Mutations in a nanobody designed against a helix-turn-helix transcriptional regulator

Target, a helix-turn-helix transcriptional regulator from Alphaproteobacteria: MELTQELCKAARGLKQWSVKELAEASGLSVDTLRSFESGRTKRLSVGNQNAAVTAFEAAGIEFIPENGGGAGVRFSERGVDGQ

Starting nanobody (both chains are numbered sequentially, not by an antibody scheme): QVQLVESGGGLVQAGGSLRLSCAASGRTEDIYAMGWFRQAQGKEREFVATIRWRDDRTYYTNSVKGRFTISRDDATNTVYLQMNSLKPEDTAIYYCAALVPSRGLGSLGSRPTYYWGQGTQVTVSS

Predicted complex (target, then binder):
Amino acid sequence: MELTQELCKAARGLKQWSVKELAEASGLSVDTLRSFESGRTKRLSVGNQNAAVTAFEAAGIEFIPENGGGAGVRFSERGVDGQ
Amino acid sequence: QVQLVESGGGLVQAGGSLRLSCAASGRTEDIYAMGWFRQAQGKEREFVATIRWRDDRTYYTNSVKGRFTISRDDATNTVYLQMNSLKPEDTAIYYCAALVPSRGLGSLGSRPTYYWGQGTQVTVSS
């Protein structure tokens, strides 16, 4: 599953993270993430996609691939962040 | 907290191999993933490889697939990066990194934190 700019923005919205906070959690630079989310960079590299997804997953976010419907993002389970 | 000690960097000729090691200590039970990022002079730090602690799933950036292998030793909380077929483009400072989720009772809140090693230089001469 590809991490699109829309999925990335949606996941940040669920966590109420700024781009800076995602950068800190993912190890990516703020400029890389801003260029991606603004559309100046059409795609994160596979490695940078993995870094961003790993940060979100560690924070209790789950990405859903296409499976009869479009790709999405949600909280992974009740209580993951509230443990 | 988590402390990381990395080793194994150095100077090697193109086509050669190096193995990086990173031992984690402290509160290691909370680690979600460990791996490496690298930063070449004049470039932004980039993701290289990680291994997910729960199930050993590995992820690589495209430029190292087939050449680098990440692994870990559960008994010592150590991760390794075996770097084969090294190219001058692999020259960078390699940072060990551990991603630790926050386990607080915050309502919106845990933001996972990377803990970073000091970095080890890898230089690949042509």
């Amino acid at each position: 599953m590809e991490l699109t700019q829309e999925l990335c923005k949606a996941a940040r919205g669920l966590k109420q993270w700024s781009v800076k906070e995602l950068a800190e959690a993912s190890g990516l630079s703020v400029d890389t993430l801003r260029s991606f989310e603004s559309g100046r960079t059409k795609r994160l590299s596979v490695g940078n996609q993995n870094a961003a997804v790993t940060a979100f997953e560690a924070a209790g976010i789950e990405f859903i691939p296409e499976n009869g419907g479009g790709a999405g993002v949600r909280f992974s389970e009740r209580g993951v962040d509230g443990q | 907290q988590v402390q990381l000690v990395e080793s194994g960097g150095g100077l090697v000729q193109a086509g050669g191999s190096l193995r990086l090691s990173c031992a984690a200590s402290g509160r290691t039970e909370d680690i979600y993933a460990m791996g490496w990022f690298r930063q070449a002079q004049g470039k932004e730090r980039e993701f290289v490889a990680t291994i997910r602690w729960r199930d050993d799933r590995t992820y690589y950036t495209n430029s190292v697939k087939g050449r680098f292998t990440i692994s870990r030793d559960d008994a010592t909380n150590t991760v390794y990066l075996q770097m084969n077929s090294l190219k001058p483009e692999d020259t960078a400072i390699y940072y060990c990194a551990a991603l630790v989720p926050s386990r607080g009772l915050g309502s919106l809140g845990s933001r996972p934190t990377y803990y970073w090693g000091q970095g080890t230089q890898v230089t690949v001469s042509s």

All structures and outcomes reported here were predicted by computation, and none was measured.

Round 1. L99K replaced a CDR3 leucine of the nanobody that rested against the target's helical residues T54 and A58. The variant was predicted to bind worse, and the starting design remained the running best. The lysine variant could not be placed on the target with confidence. A methyl-rich surface probably offered little compensation for burying a charged amine.

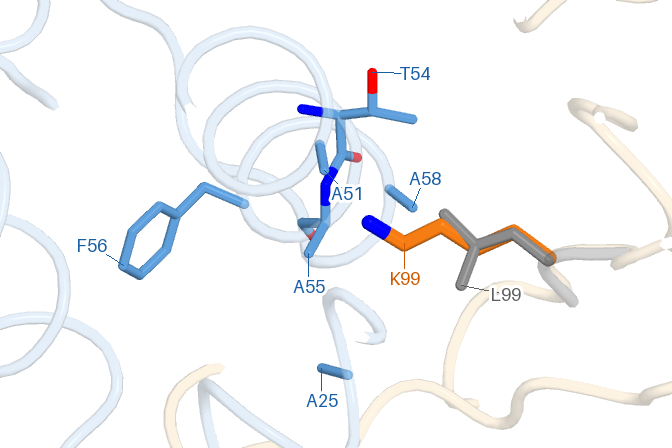
L99K laid onto the earlier design's pose near target T54, A55 and A58, with the old side chain gray, the new one orange and target residues blue. Each close-up shows one of several predicted models, with close polar atoms joined by dashes; some don't hold up in repeat predictions, and the text doesn't count them.

Round 2. S102T altered a CDR3 serine that had no consistent contact with the target. The mutation was predicted to be neutral and was not kept. Threonine also stayed clear of the target, so its extra methyl group presumably had nothing to engage. Elsewhere, nanobody P112 gained contact with target A55.

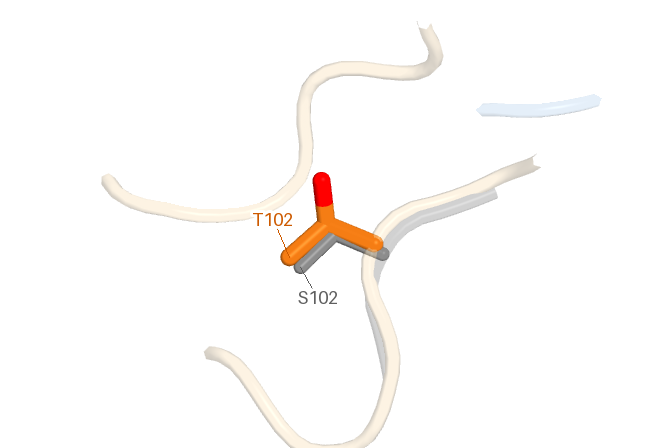
S102T, with no target residue close enough to draw.

Round 3. P101V exchanged a CDR3 proline that grazed target A58. This design outperformed the start in silico and became the running best. Valine lay only lightly against target A58 and R78, too small a change to explain the gain. Removing the proline ring may have let the loop settle more favorably.

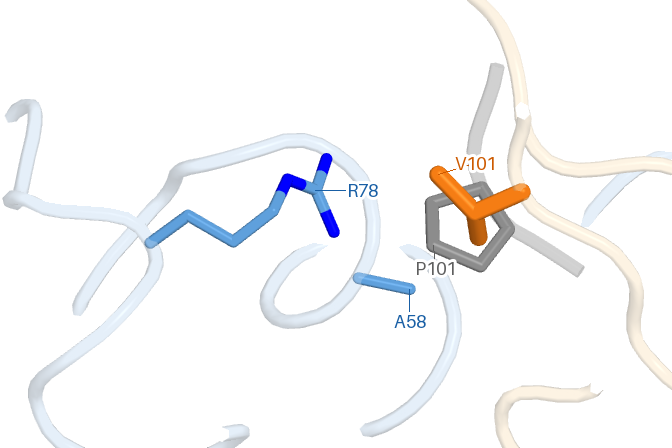
P101V beside target A58 and R78.

Round 4. P112Y was made at a CDR3 proline nestled against target W17, A58 and A59. It was predicted to be deleterious and was discarded. Tyrosine kept those partners and reached target A25, but nanobody R111 lost its packing on target W17, and nanobody F47 its backbone hydrogen bond to target N48. Polar contacts gained by nanobody R52 and Y60 did not compensate. The compact, rigid proline probably fitted this nonpolar patch better than a large aromatic ring.

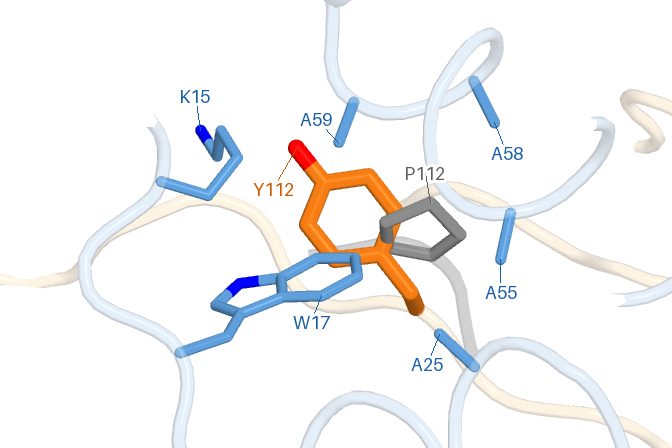
P112Y among target W17, A25, A58 and A59.

Round 5. R54Q removed the charge of a CDR2 arginine with no lasting target contact. Predicted binding was essentially unchanged, and the running best stood. Glutamine found no partner either, suggesting that this side chain contributed little. A salt bridge between nanobody R52 and target E57 appeared, as in round 4, while the nanobody's F47 hydrogen bond was again lost.

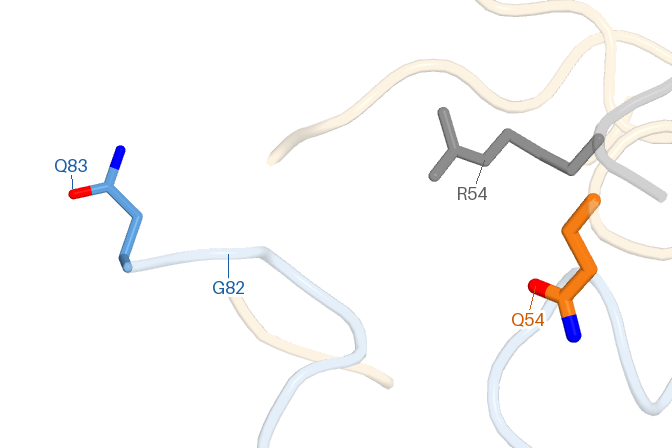
R54Q near target G82 and Q83.

Round 6. R111I replaced a CDR3 arginine that lay against target W17 and E21 and formed salt bridges with target E21 and E24. The mutation was predicted to be harmless but brought no gain, and was not adopted. Isoleucine packed against target W17, E21 and A25. The salt bridges seemed dispensable, perhaps because water competes strongly with exposed ion pairs.

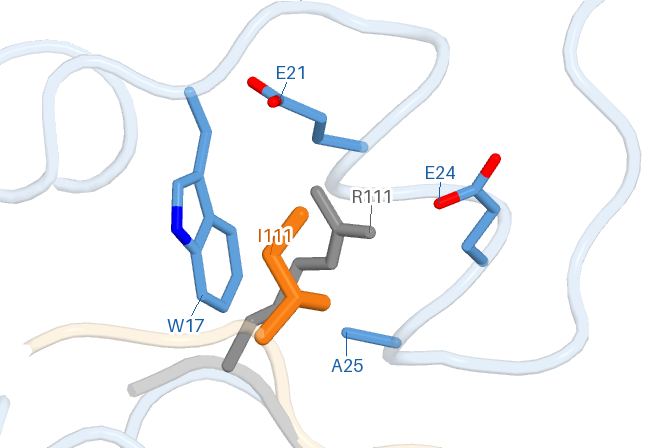
R111I with target W17, E21, E24 and A25.

Round 7. Y32N changed a CDR1 tyrosine that covered target T54 and A58. The design underperformed the running best in silico and was dropped. Asparagine only brushed A58, and the nanobody's F47 hydrogen bond and R111 packing on target W17 were lost, although small contacts formed elsewhere in CDR3. A short polar amide was probably unable to shield the surface that the ring had covered.

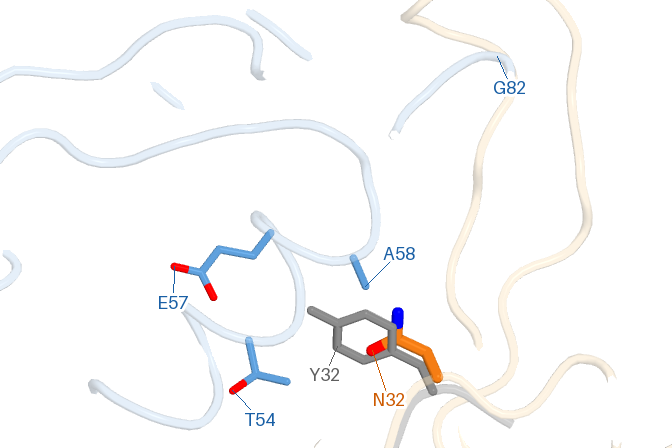
Y32N facing target T54, E57 and A58.

Round 8. T58E introduced a negative charge at a CDR2 threonine that did not steadily touch the target. The variant was predicted to bind better and became the running best, carrying P101V with it. Glutamate made no steady contact itself, but nearby nanobody T61 gained a hydrogen bond to the backbone of target G47. The benefit was probably indirect, and that bond was an incomplete explanation, since later variants lost it without penalty.

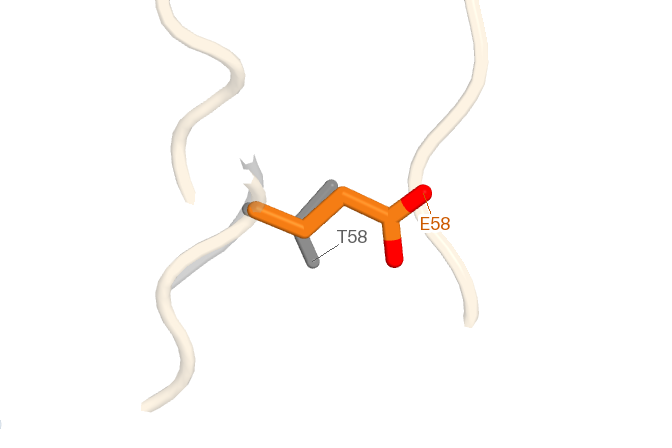
T58E, with no target residue within drawing range.

Round 9. S102T was tested on the new running best, where the serine still lacked a target partner. The prediction was again neutral, and serine was retained. Threonine remained out of contact. Nanobody T61 lost its hydrogen bond and R111 its packing on target W17, suggesting that neither interaction was essential.

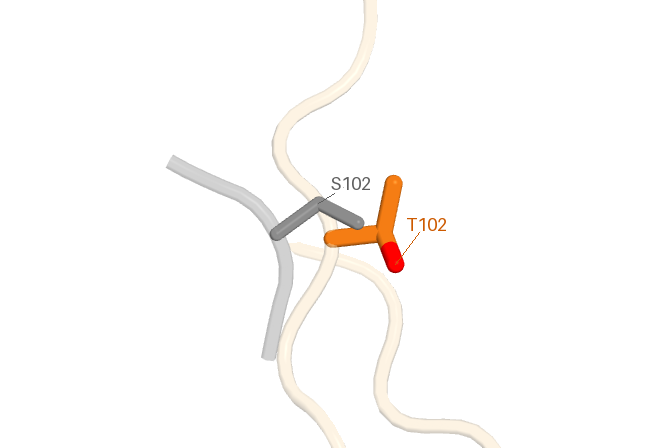
S102T on the updated design, with no target residue near enough to show.

Round 10. G106S added a side chain to a CDR3 glycine that skimmed V80, near the target's C-terminus. The variant performed on a par with the running best in silico and was set aside. Serine had no stable target contact, so the glancing approach to V80 had probably been worth little.

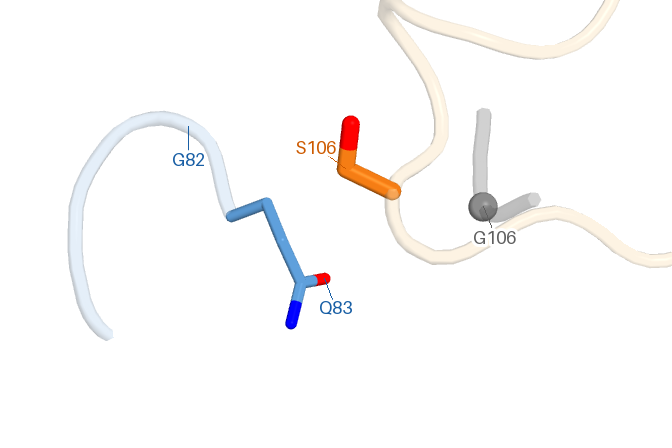
G106S near target G82 and Q83.

Round 11. L108S substituted a CDR3 leucine in marginal contact with target K15. No appreciable change in binding was predicted, and leucine stayed. Serine lightly touched target K15, A59 and F75, and the nanobody's T61 hydrogen bond disappeared. Tolerance of a small polar residue implied that the leucine had buried little surface.

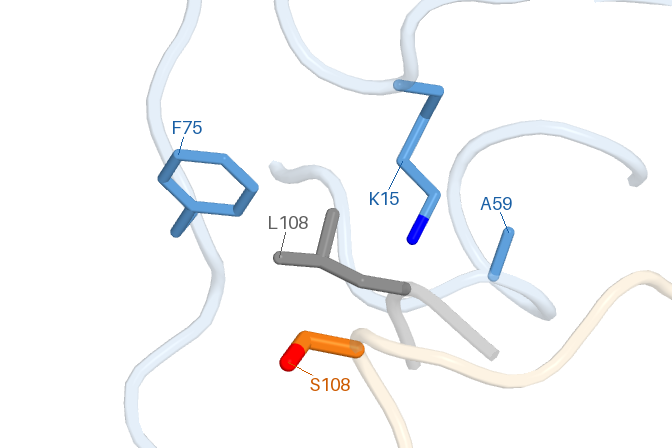
L108S near target K15, A59 and F75, with the old binder laid onto the new pose.

Round 12. L99V shortened the CDR3 leucine, which in the running best lightly contacted target A25, T54, A55 and A58. The variant was predicted to bind far worse and was rejected. No reliable pose emerged. Hydrophobicity alone was evidently insufficient: valine, which is shorter and branches next to the backbone, may have left the space between these residues unfilled.

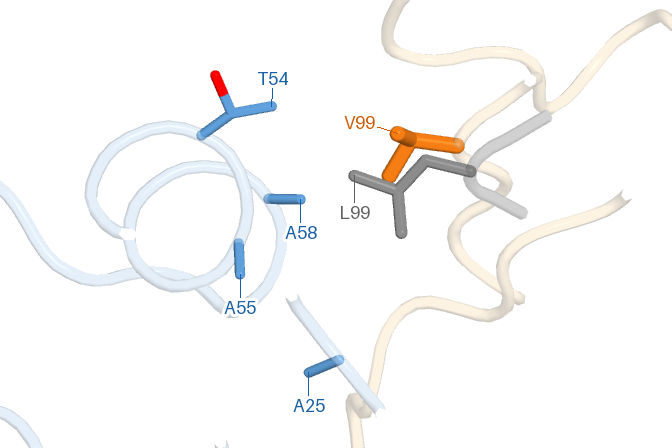
L99V among target A25, T54, A55 and A58.

Round 13. R111M placed a flexible, uncharged chain at the arginine that packed against target W17 and E21 and paired with E21 and E24. It was predicted to be neutral and was not carried forward. Like isoleucine, methionine lay against target W17, E21 and A25, supporting the inference that a positive charge was unnecessary here.

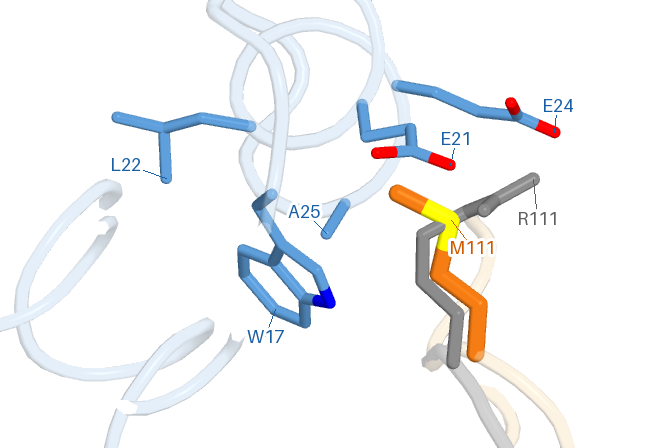
R111M alongside target W17, E21, E24 and A25.

Round 14. Y114M replaced a CDR3 tyrosine lying across target A25, S26 and G27, where a helix gives way to a loop. The mutation was predicted to be beneficial and joined P101V and T58E in the running best. Methionine packed only against S26, while nanobody L99 settled more firmly on target A58. The nanobody's T61 hydrogen bond and the salt bridge from its R111 to target E24 were lost. A slimmer, more flexible side chain may have let CDR3 seat better, though the contacts did not establish this.

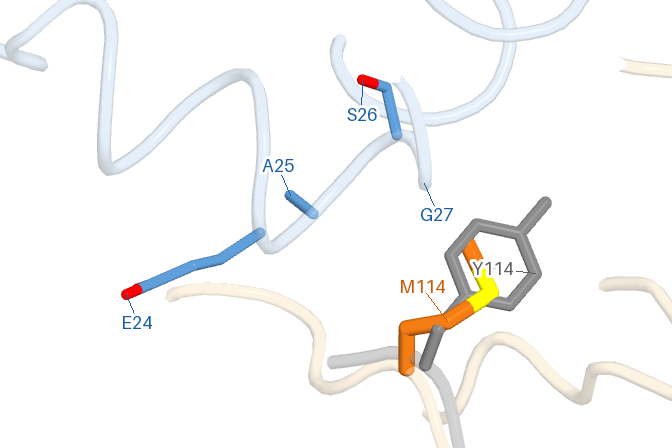
Y114M beside target A25, S26 and G27.

Round 15. L108I moved the branch point of a CDR3 leucine that by now had no steady target contact. The design matched the running best in silico and did not replace it. Isoleucine merely grazed target K15, consistent with a peripheral position.

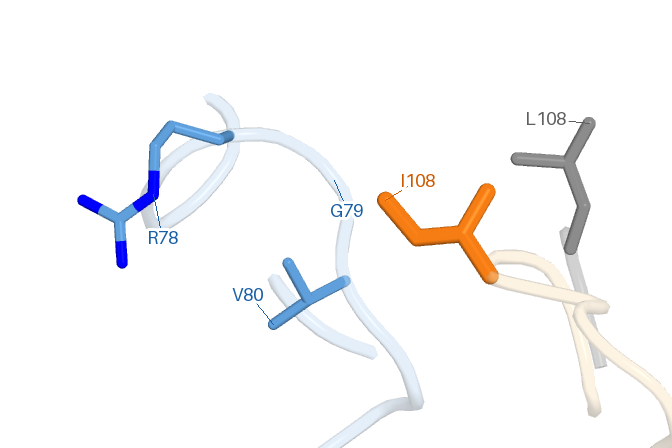
L108I near target R78, G79 and V80.

Round 16. L99I made the same isomeric exchange at the leucine packed against target T54 and A58. This mutation was predicted to be harmful, and leucine was kept. Isoleucine contacted target A55 and A58 but no longer T54. The nanobody's F47 hydrogen bond was lost, while its E44 gained one to target T32. Because size and hydrophobicity were conserved, side-chain shape was the likely cause.

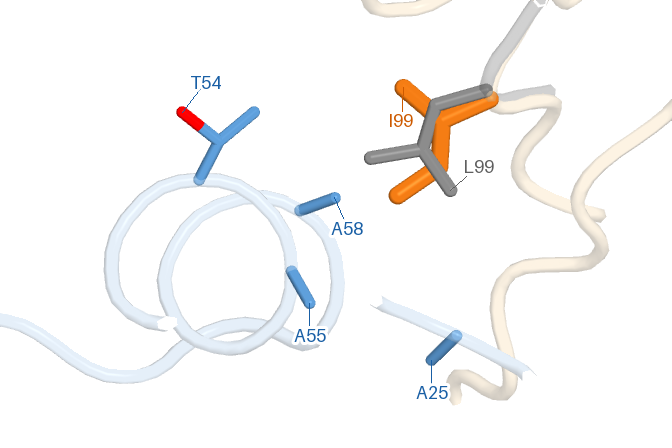
L99I facing target T54, A55 and A58.

Round 17. L99Y put an aromatic ring in place of the same leucine, on target T54 and A58. The variant underperformed by a wide margin in silico and was discarded. Tyrosine packed against target T54 and A55 but not A58. The nanobody's F47 hydrogen bond was again lost, and new contacts at its E44 and P112 did not make up the deficit. The ring was probably too bulky for a site that closely fitted leucine.

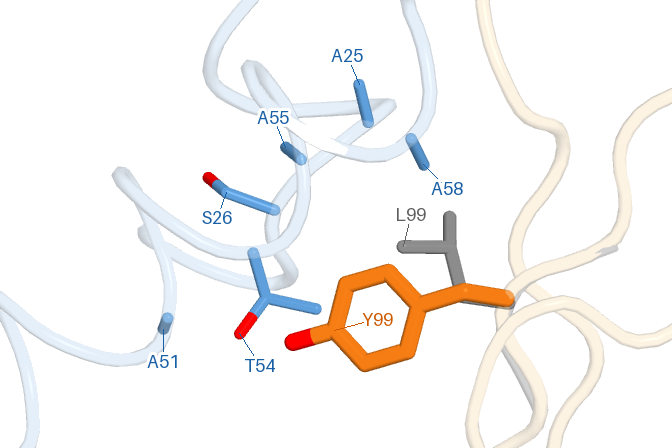
L99Y among target A25, T54, A55 and A58.

Round 18. R111P replaced the CDR3 arginine, whose remaining contact was a salt bridge with target E21. The change was predicted to be harmless, with no advantage, and arginine was retained. Proline made no steady target contact. The nonpolar packing seen with isoleucine and methionine therefore appeared to be as optional as the charge.

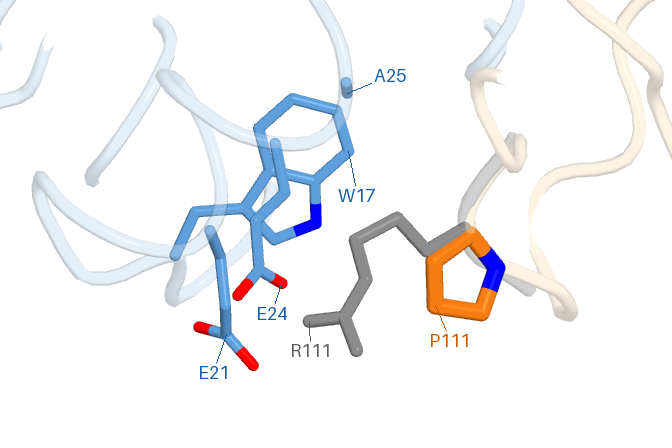
R111P near target W17, E21, E24 and A25.

Round 19. L108A trimmed the CDR3 leucine, still without a steady target partner, to a methyl group. It was predicted to bind about as well as the running best, which was left unchanged. Alanine made only faint contact with target K15 and V80. As with serine and isoleucine, the side chain probably lay too far toward the edge to matter.

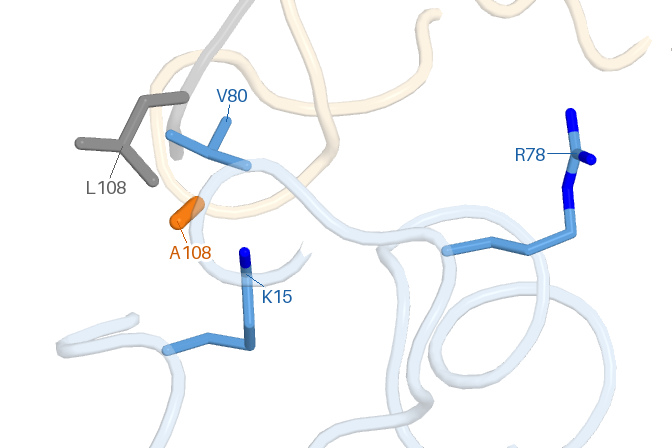
L108A near target K15, R78 and V80.

The best design overall was that of round 14, combining T58E, P101V and Y114M. It was predicted to bind far better than the start, with moderate confidence in the modelled interface.

Final nanobody: QVQLVESGGGLVQAGGSLRLSCAASGRTEDIYAMGWFRQAQGKEREFVATIRWRDDREYYTNSVKGRFTISRDDATNTVYLQMNSLKPEDTAIYYCAALVVSRGLGSLGSRPTMYWGQGTQVTVSS

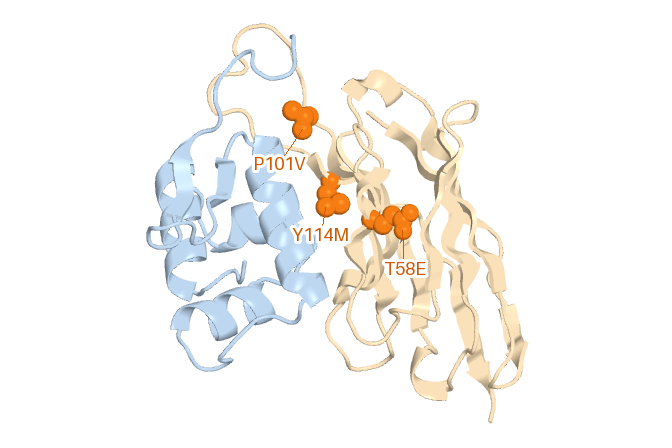
The final complex, with the target pale blue, the nanobody pale orange and side chains that differ from the start as orange spheres.

Overall, the predictions favored well-fitted, largely nonpolar coverage of the target surface around T54 and A58. On the nanobody, this meant leucine at 99, the tyrosine ring at 32 and a compact proline at 112, which also met target W17 and A59. Valine was preferred to proline at 101, methionine to tyrosine at 114 against target S26, and glutamate to threonine at 58, apparently indirectly.

The rest of the modelled interface was not tested by mutation. Nanobody F37, F47, Y59, N62 and W116 packed against target G27 and the helical stretch from V46 to A51. Nanobody R45 hydrogen-bonded to the backbone of target G27, nanobody R52 paired with target E57, and nanobody E44 bonded to target S29 while sitting near the like charge of target D31.

Nanobody positions 54, 102, 106, 108 and 111 were indifferent to the mutations tried, even where salt bridges were removed. The predictions argued against a charged, beta-branched or aromatic residue at 99, a small polar residue at 32 and a bulky ring at 112.